Side-chain changes in a nanobody designed against an Acidobacterium lipoprotein

The nanobody covered a mostly helical surface of a lipoprotein from Acidobacterium, where lysines and aspartates lay among leucines and neutral polar residues, bordered by a C-terminal loop. All structures and binding effects described here were computed, and none was measured.

Target sequence: MTVAVVGALLLCASPAARAANRAANMQKTALKLQNDLDQSLSESNFDALRRMVLRKDAATLVDAANARAQGHRPKRGPLHKAEKDLEKAFSSGLLNTDDATQLNLDLADFKDAVKNKYHKP

Starting nanobody sequence: QVQLVESGGGLVQAGGSLRLSCAASGFIDSIDRMHWYRQAPGKEREWVAAINTGNGSAHYADSVKGRFTISRDNAKNTVYLQMNSLKPEDTAVYYCNVEEGGPGGRRTYYWGQGTQVTVSA

Predicted complex (target, then binder):
Amino acid sequence: MTVAVVGALLLCASPAARAANRAANMQKTALKLQNDLDQSLSESNFDALRRMVLRKDAATLVDAANARAQGHRPKRGPLHKAEKDLEKAFSSGLLNTDDATQLNLDLADFKDAVKNKYHKP
Amino acid sequence: QVQLVESGGGLVQAGGSLRLSCAASGFIDSIDRMHWYRQAPGKEREWVAAINTGNGSAHYADSVKGRFTISRDNAKNTVYLQMNSLKPEDTAVYYCNVEEGGPGGRRTYYWGQGTQVTVSA
């Protein structure tokens, strides 16, 4: 019955629709960062312990996005700490320049999604 | 399999404006981010601006914030760079760059051949 609703659809996004969009944007951006980080760490100058910690930081971003998708509020402290650690790592000089640029953009996109700042496609 | 065509470069006096365009052909279903980079003679390539194709988030290098604006046409896979208040140090070959791939997928980058921007004093 999806076709029959087109002419009667409300044009305003509901609070529930905005919350779902926020969670989806957080999930997409967190997963992109996690994937890109995995690819970049293998060629980085980080030691094995640092690589493990950074992967855990990315997983924390994903967990926050999934909590939002389930209607839960993510724990602010762990999320903030993970974001700061990732920022420090991406500016450390231990990644090549292109990887650092990409990962900083991935993180910035995630942070925009957390603030529910989005732009129409 | 993806071709990028930059246009809009030229010679302009300091303080002037140019608008660069980059059209992606070959119809990629999963463009994640579109970028502008530049490379001045004898210098390393530097990132200038990026736009996320999903949510429209835009980001800029500090050297161009407030003067340059990145935007896109969703229907045409085209990205634009509006460059205002141009300075001689903006002189460079400007390259379009496209990130193809999604969360959990293989990431691929495509580069255009570049368009020359020359800003005279």

Residues were numbered sequentially along each chain, without an antibody numbering scheme. Each round made one change to the template, meaning the best nanobody so far.

Round 1 made E99Y in CDR3, where Glu99 formed a salt bridge with target Lys32 and a hydrogen bond with Gln102, but lay near the like-charged Asp36. Computed binding held steady, and the change was dropped. Tyr99 rested against target Asp36 and Gln102 while neighboring polar contacts rearranged, so gains and losses may have cancelled.

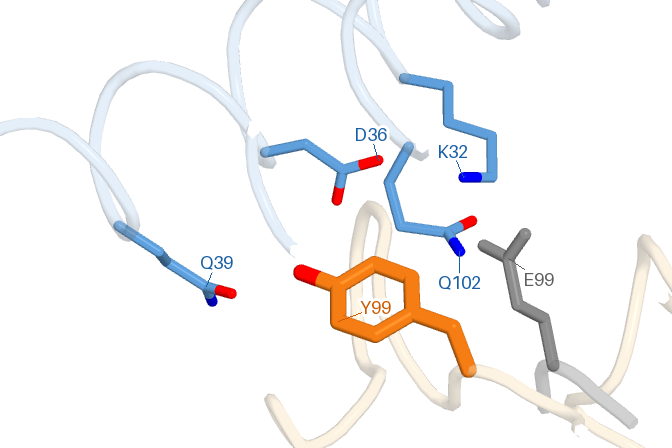
E99Y with target Lys32, Asp36, Gln39 and Gln102, showing the old side chain in gray, the new in orange and target residues in blue. Here and below, any dashes link polar atoms that lie close in one sampled model; a bond that most other predictions lack is treated as absent in the text.

Round 2 tested Y109H at a CDR3 tyrosine hydrogen-bonded to target Gln102. The modelled interaction got stronger, and the variant became the template. His109 kept that bond, so the contacts did not explain the gain, although a smaller polar ring may have fitted more easily.

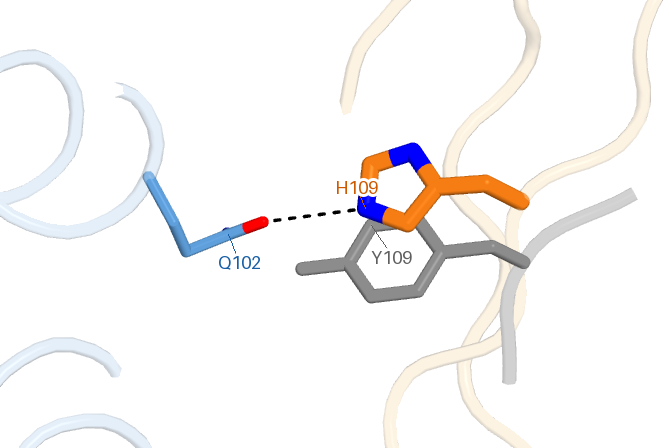
Y109H beside target Gln102.

Round 3 introduced P103Y at a CDR3 proline that had no consistent target contact in this template. Predicted binding was about the same, and proline stayed. The tyrosine found no lasting partner either.

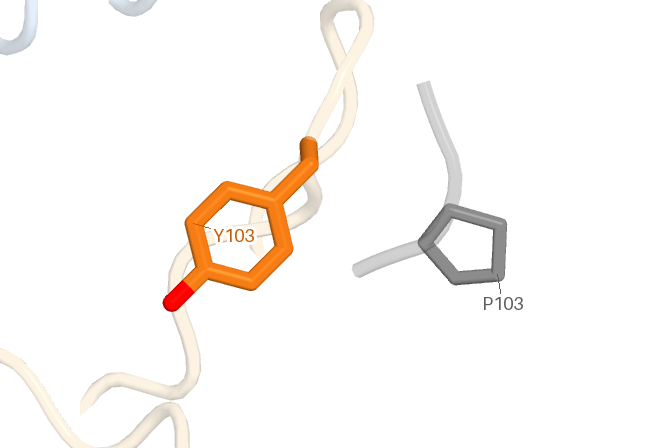
P103Y, with the old binder laid onto the new pose and no target residue close enough to draw.

In round 4, G54E added a side chain at a CDR2 glycine lacking any regular contact with the target. Computed binding hardly moved, leaving the template as it was. Glu54 formed a salt bridge with target Lys28, perhaps worth little after the cost of removing water from both charges.

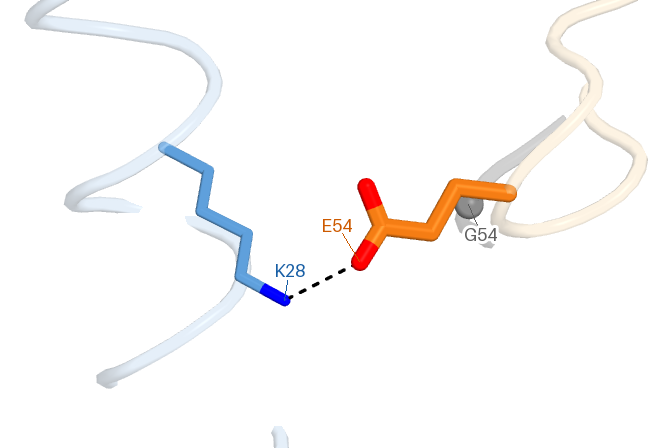
G54E beside target Lys28.

Round 5 made R33Q in CDR1. Arg33 lay against target Leu105 and formed salt bridges with Asp106 and Asp109, though close to the positive Lys32. The change was predicted to destabilize the complex severely and was discarded. The variant could not be placed reliably on the target, plausibly because neutral glutamine could not replace the salt bridges.

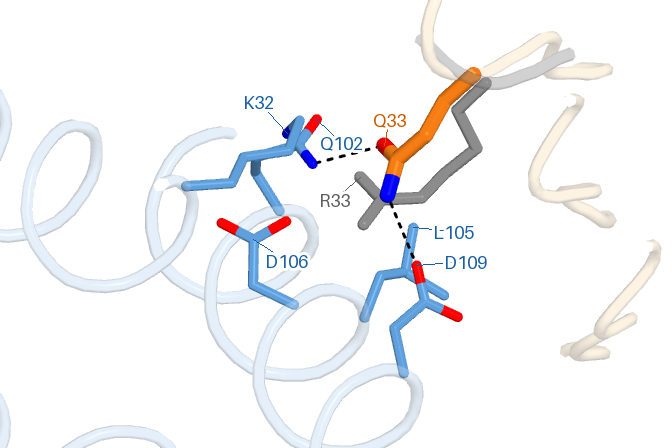
R33Q with target Lys32, Gln102, Leu105, Asp106 and Asp109.

Round 6 tried N55Y in CDR2, where Asn55 only grazed target Asn25, Thr29, Tyr118 and His119. The modelled interaction was essentially unchanged, and asparagine remained. Tyr55 leaned on target Asn25, Lys28 and Tyr118, but binder Asn52 lost its packing against target Asp109, possibly offsetting this.

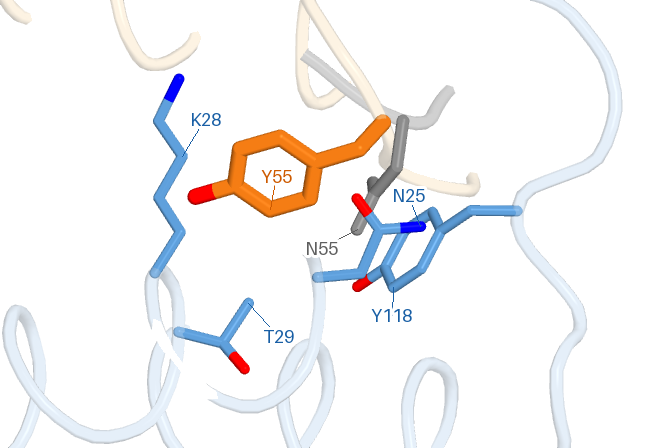
N55Y among target Asn25, Lys28, Thr29 and Tyr118.

In round 7, G56Q replaced a CDR2 glycine that brushed target His119. Computed binding stayed level, and the change was not kept. Gln56 settled against that histidine, apparently too peripheral a contact to matter.

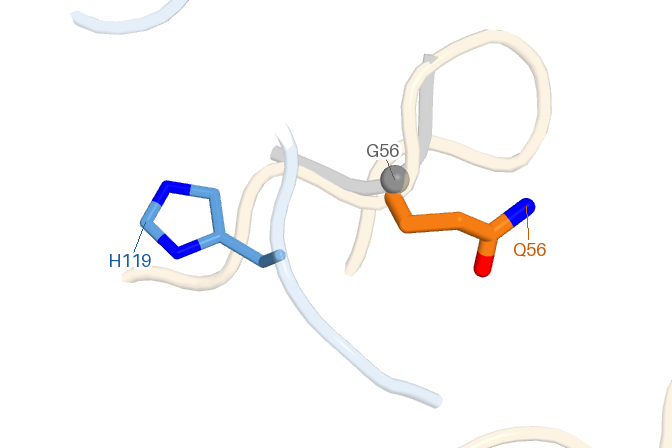
G56Q beside target His119.

Round 8 made R107G in CDR3. Arg107 paired with target Asp36 and Asp99, hydrogen-bonded to Ser40 and lay against Gln102. Predicted binding was little affected, and the template kept arginine. Gly107 made no persistent contact, while binder Arg106 came to rest on target Gln39. The lost salt bridges may have contributed less than their appearance suggested.

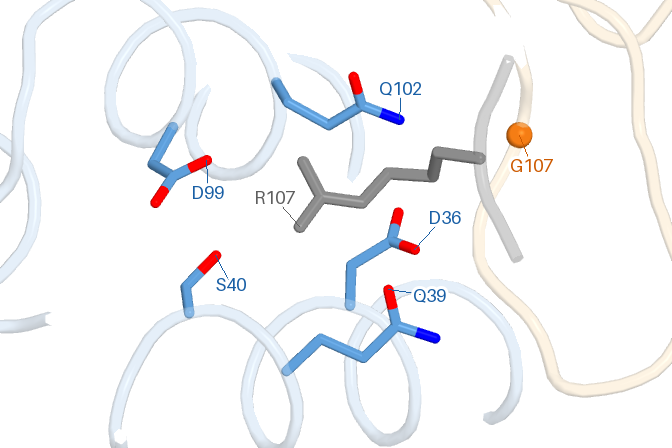
R107G with target Asp36, Gln39, Ser40, Asp99 and Gln102.

Round 9 tested R33G at the CDR1 arginine that engaged target Leu105, Asp106 and Asp109. Computed binding went down sharply, so Arg33 stayed. No dependable binding geometry emerged, consistent with glycine supplying neither the charge nor the aliphatic stem of arginine.

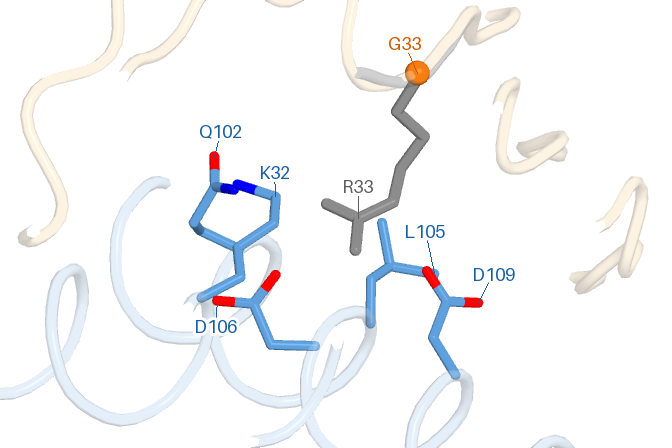
R33G laid onto the earlier design's pose, with target Lys32, Gln102, Leu105, Asp106 and Asp109.

Round 10 introduced N55S at the CDR2 asparagine that skimmed target Asn25, Thr29, Tyr118 and His119. The change was predicted to strengthen binding and joined His109 in the template. Ser55 made only a glancing contact with target Asn25, which left the gain unexplained.

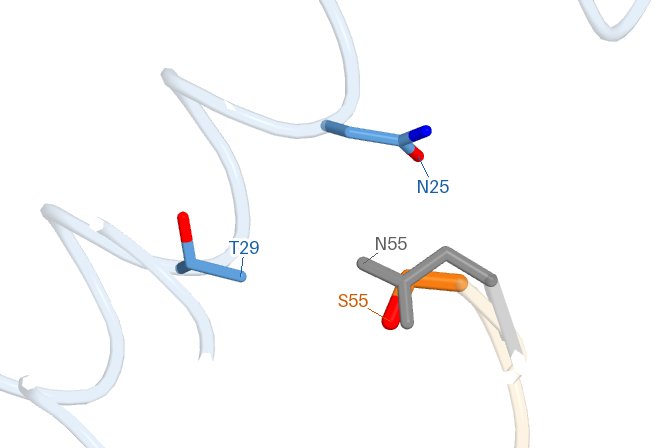
N55S near target Asn25 and Thr29.

Round 11 repeated P103Y on the updated template, where Pro103 still lacked a stable partner. The modelled interaction remained about as strong, and proline was retained. Tyr103 lightly touched target Lys28, Leu31, Lys32 and Asn35, probably too loosely to bury its ring.

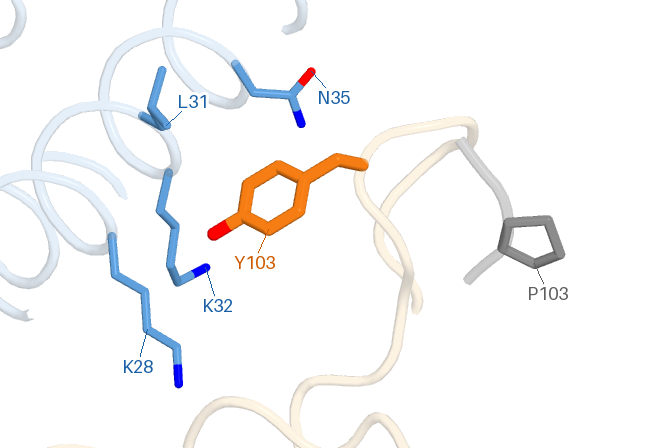
P103Y with target Lys28, Leu31, Lys32 and Asn35, the old binder laid onto the new pose.

Round 12 made S57I in CDR2, where Ser57 sat against target Asp112 and hydrogen-bonded to it. Computed binding was similar, and serine stayed. Ile57 contacted target Asp112 and Lys117, but the serine's hydrogen bond disappeared, as did one from binder His59 to target Asp109. Added packing may have balanced those losses.

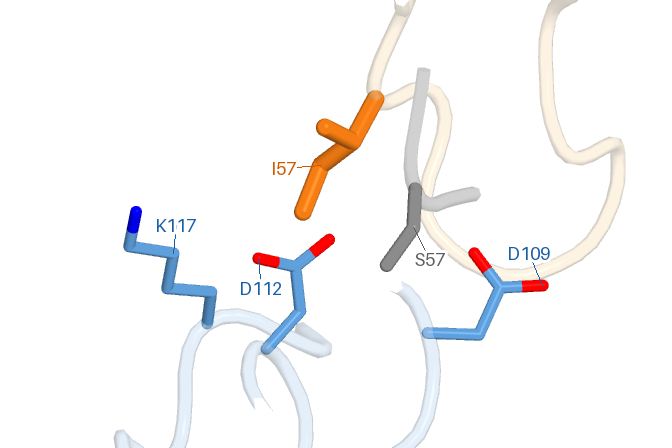
S57I with target Asp109, Asp112 and Lys117.

In round 13, S55A replaced the CDR2 serine that just reached target Asn25. The modelled interaction got weaker, and Ser55 was kept. Ala55 lay against target Tyr118, while binder Ser57 lost its packing on target Asp112. Since asparagine and tyrosine had fared alike and serine had surpassed asparagine, this position may have favored a side chain both small and polar.

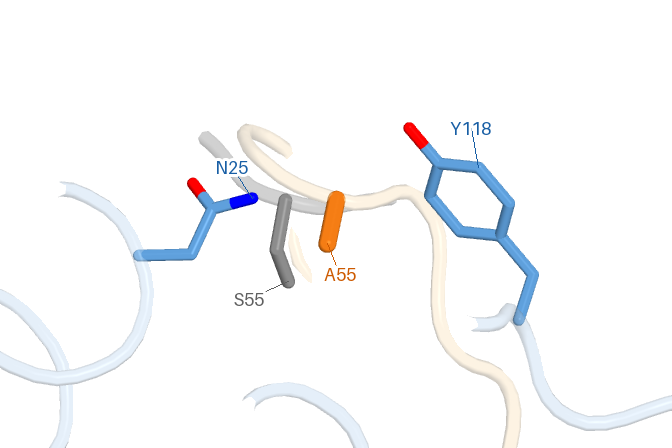
S55A near target Asn25 and Tyr118.

Round 14 tested D32Y in CDR1, where Asp32 made only marginal contact with target Lys32. Computed binding went up, and the change entered the template. Tyr32 packed against target Lys28 and Lys32, and binder Pro103 also met Lys28, while binder Arg33 no longer lay close to the charge of Lys32. An aromatic ring along the lysines' hydrocarbon stems probably offered more than a loosely placed carboxylate.

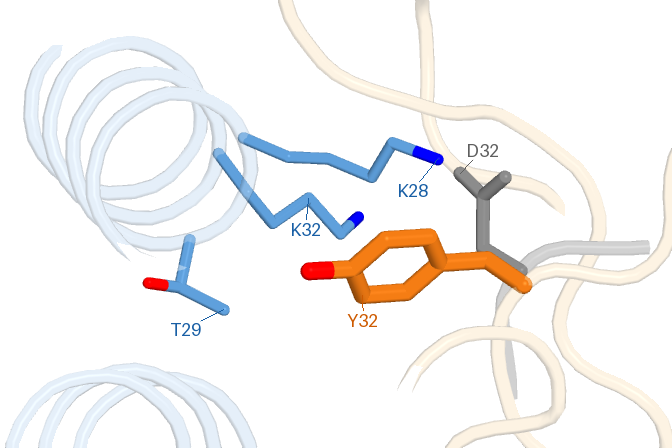
D32Y with target Lys28, Thr29 and Lys32.

Round 15 made R33M, with Arg33 still resting on target Leu105 and bridging Asp106 and Asp109. The change was predicted to weaken binding and was set aside. Met33 touched target Asp109 but could form no salt bridge. As with glutamine and glycine, the missing positive charge was the likely cause.

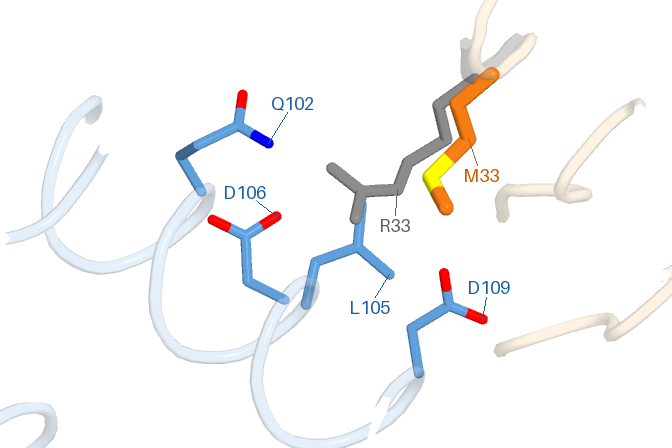
R33M with target Gln102, Leu105, Asp106 and Asp109.

Round 16 introduced H35V at a CDR1 histidine in faint contact with target Leu105. Predicted binding showed no clear shift, and histidine remained. Val35 met that leucine just as lightly, suggesting that neither side chain contributed much.

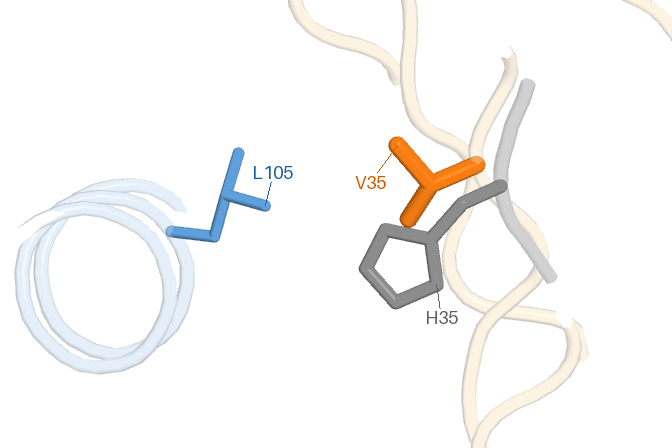
H35V beside target Leu105.

The best design overall carried Y109H, N55S and D32Y. Its modelled interaction was far stronger than that of the starting nanobody, and its interface was predicted with confidence.

Final nanobody sequence: QVQLVESGGGLVQAGGSLRLSCAASGFIDSIYRMHWYRQAPGKEREWVAAINTGSGSAHYADSVKGRFTISRDNAKNTVYLQMNSLKPEDTAVYYCNVEEGGPGGRRTHYWGQGTQVTVSA

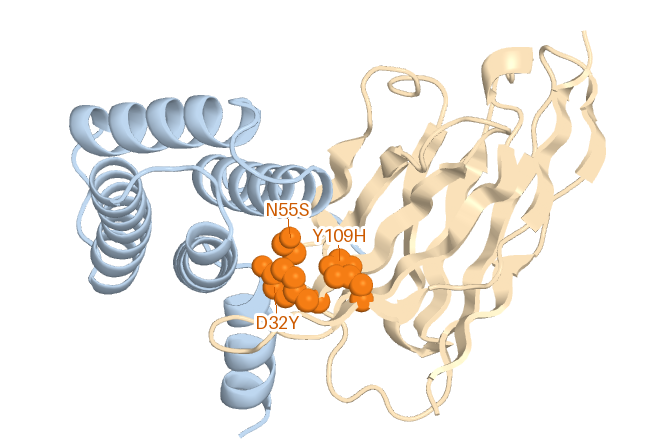
The whole final complex, with the target pale blue, the binder pale orange and side chains that differ from the start as orange spheres.

Above all, the predictions favored arginine at binder position 33, reaching across target Leu105 to the acidic Asp106 and Asp109. They also favored an aromatic ring at position 32 against target Lys28 and Lys32, histidine over tyrosine at 109 beside target Gln102, and a small polar serine at 55, whose backbone hydrogen-bonded to that of target His119 in the final model. Binder Trp47, Ala50 and His59 also surrounded target Leu105, and binder Asn52 and His59 hydrogen-bonded to target Asp109, but these positions were never varied.

The predictions argued against uncharged replacements for binder Arg33 and against alanine at 55. Larger side chains tried at 54, 56, 57, 99 and 103 brought no computed advantage, and smaller ones at 35 and 107 cost little. Salt bridges were thus unequal in predicted value: those from binder positions 54, 99 and 107 could come or go with little effect, whereas every design that gave up those from Arg33 was predicted to bind more weakly.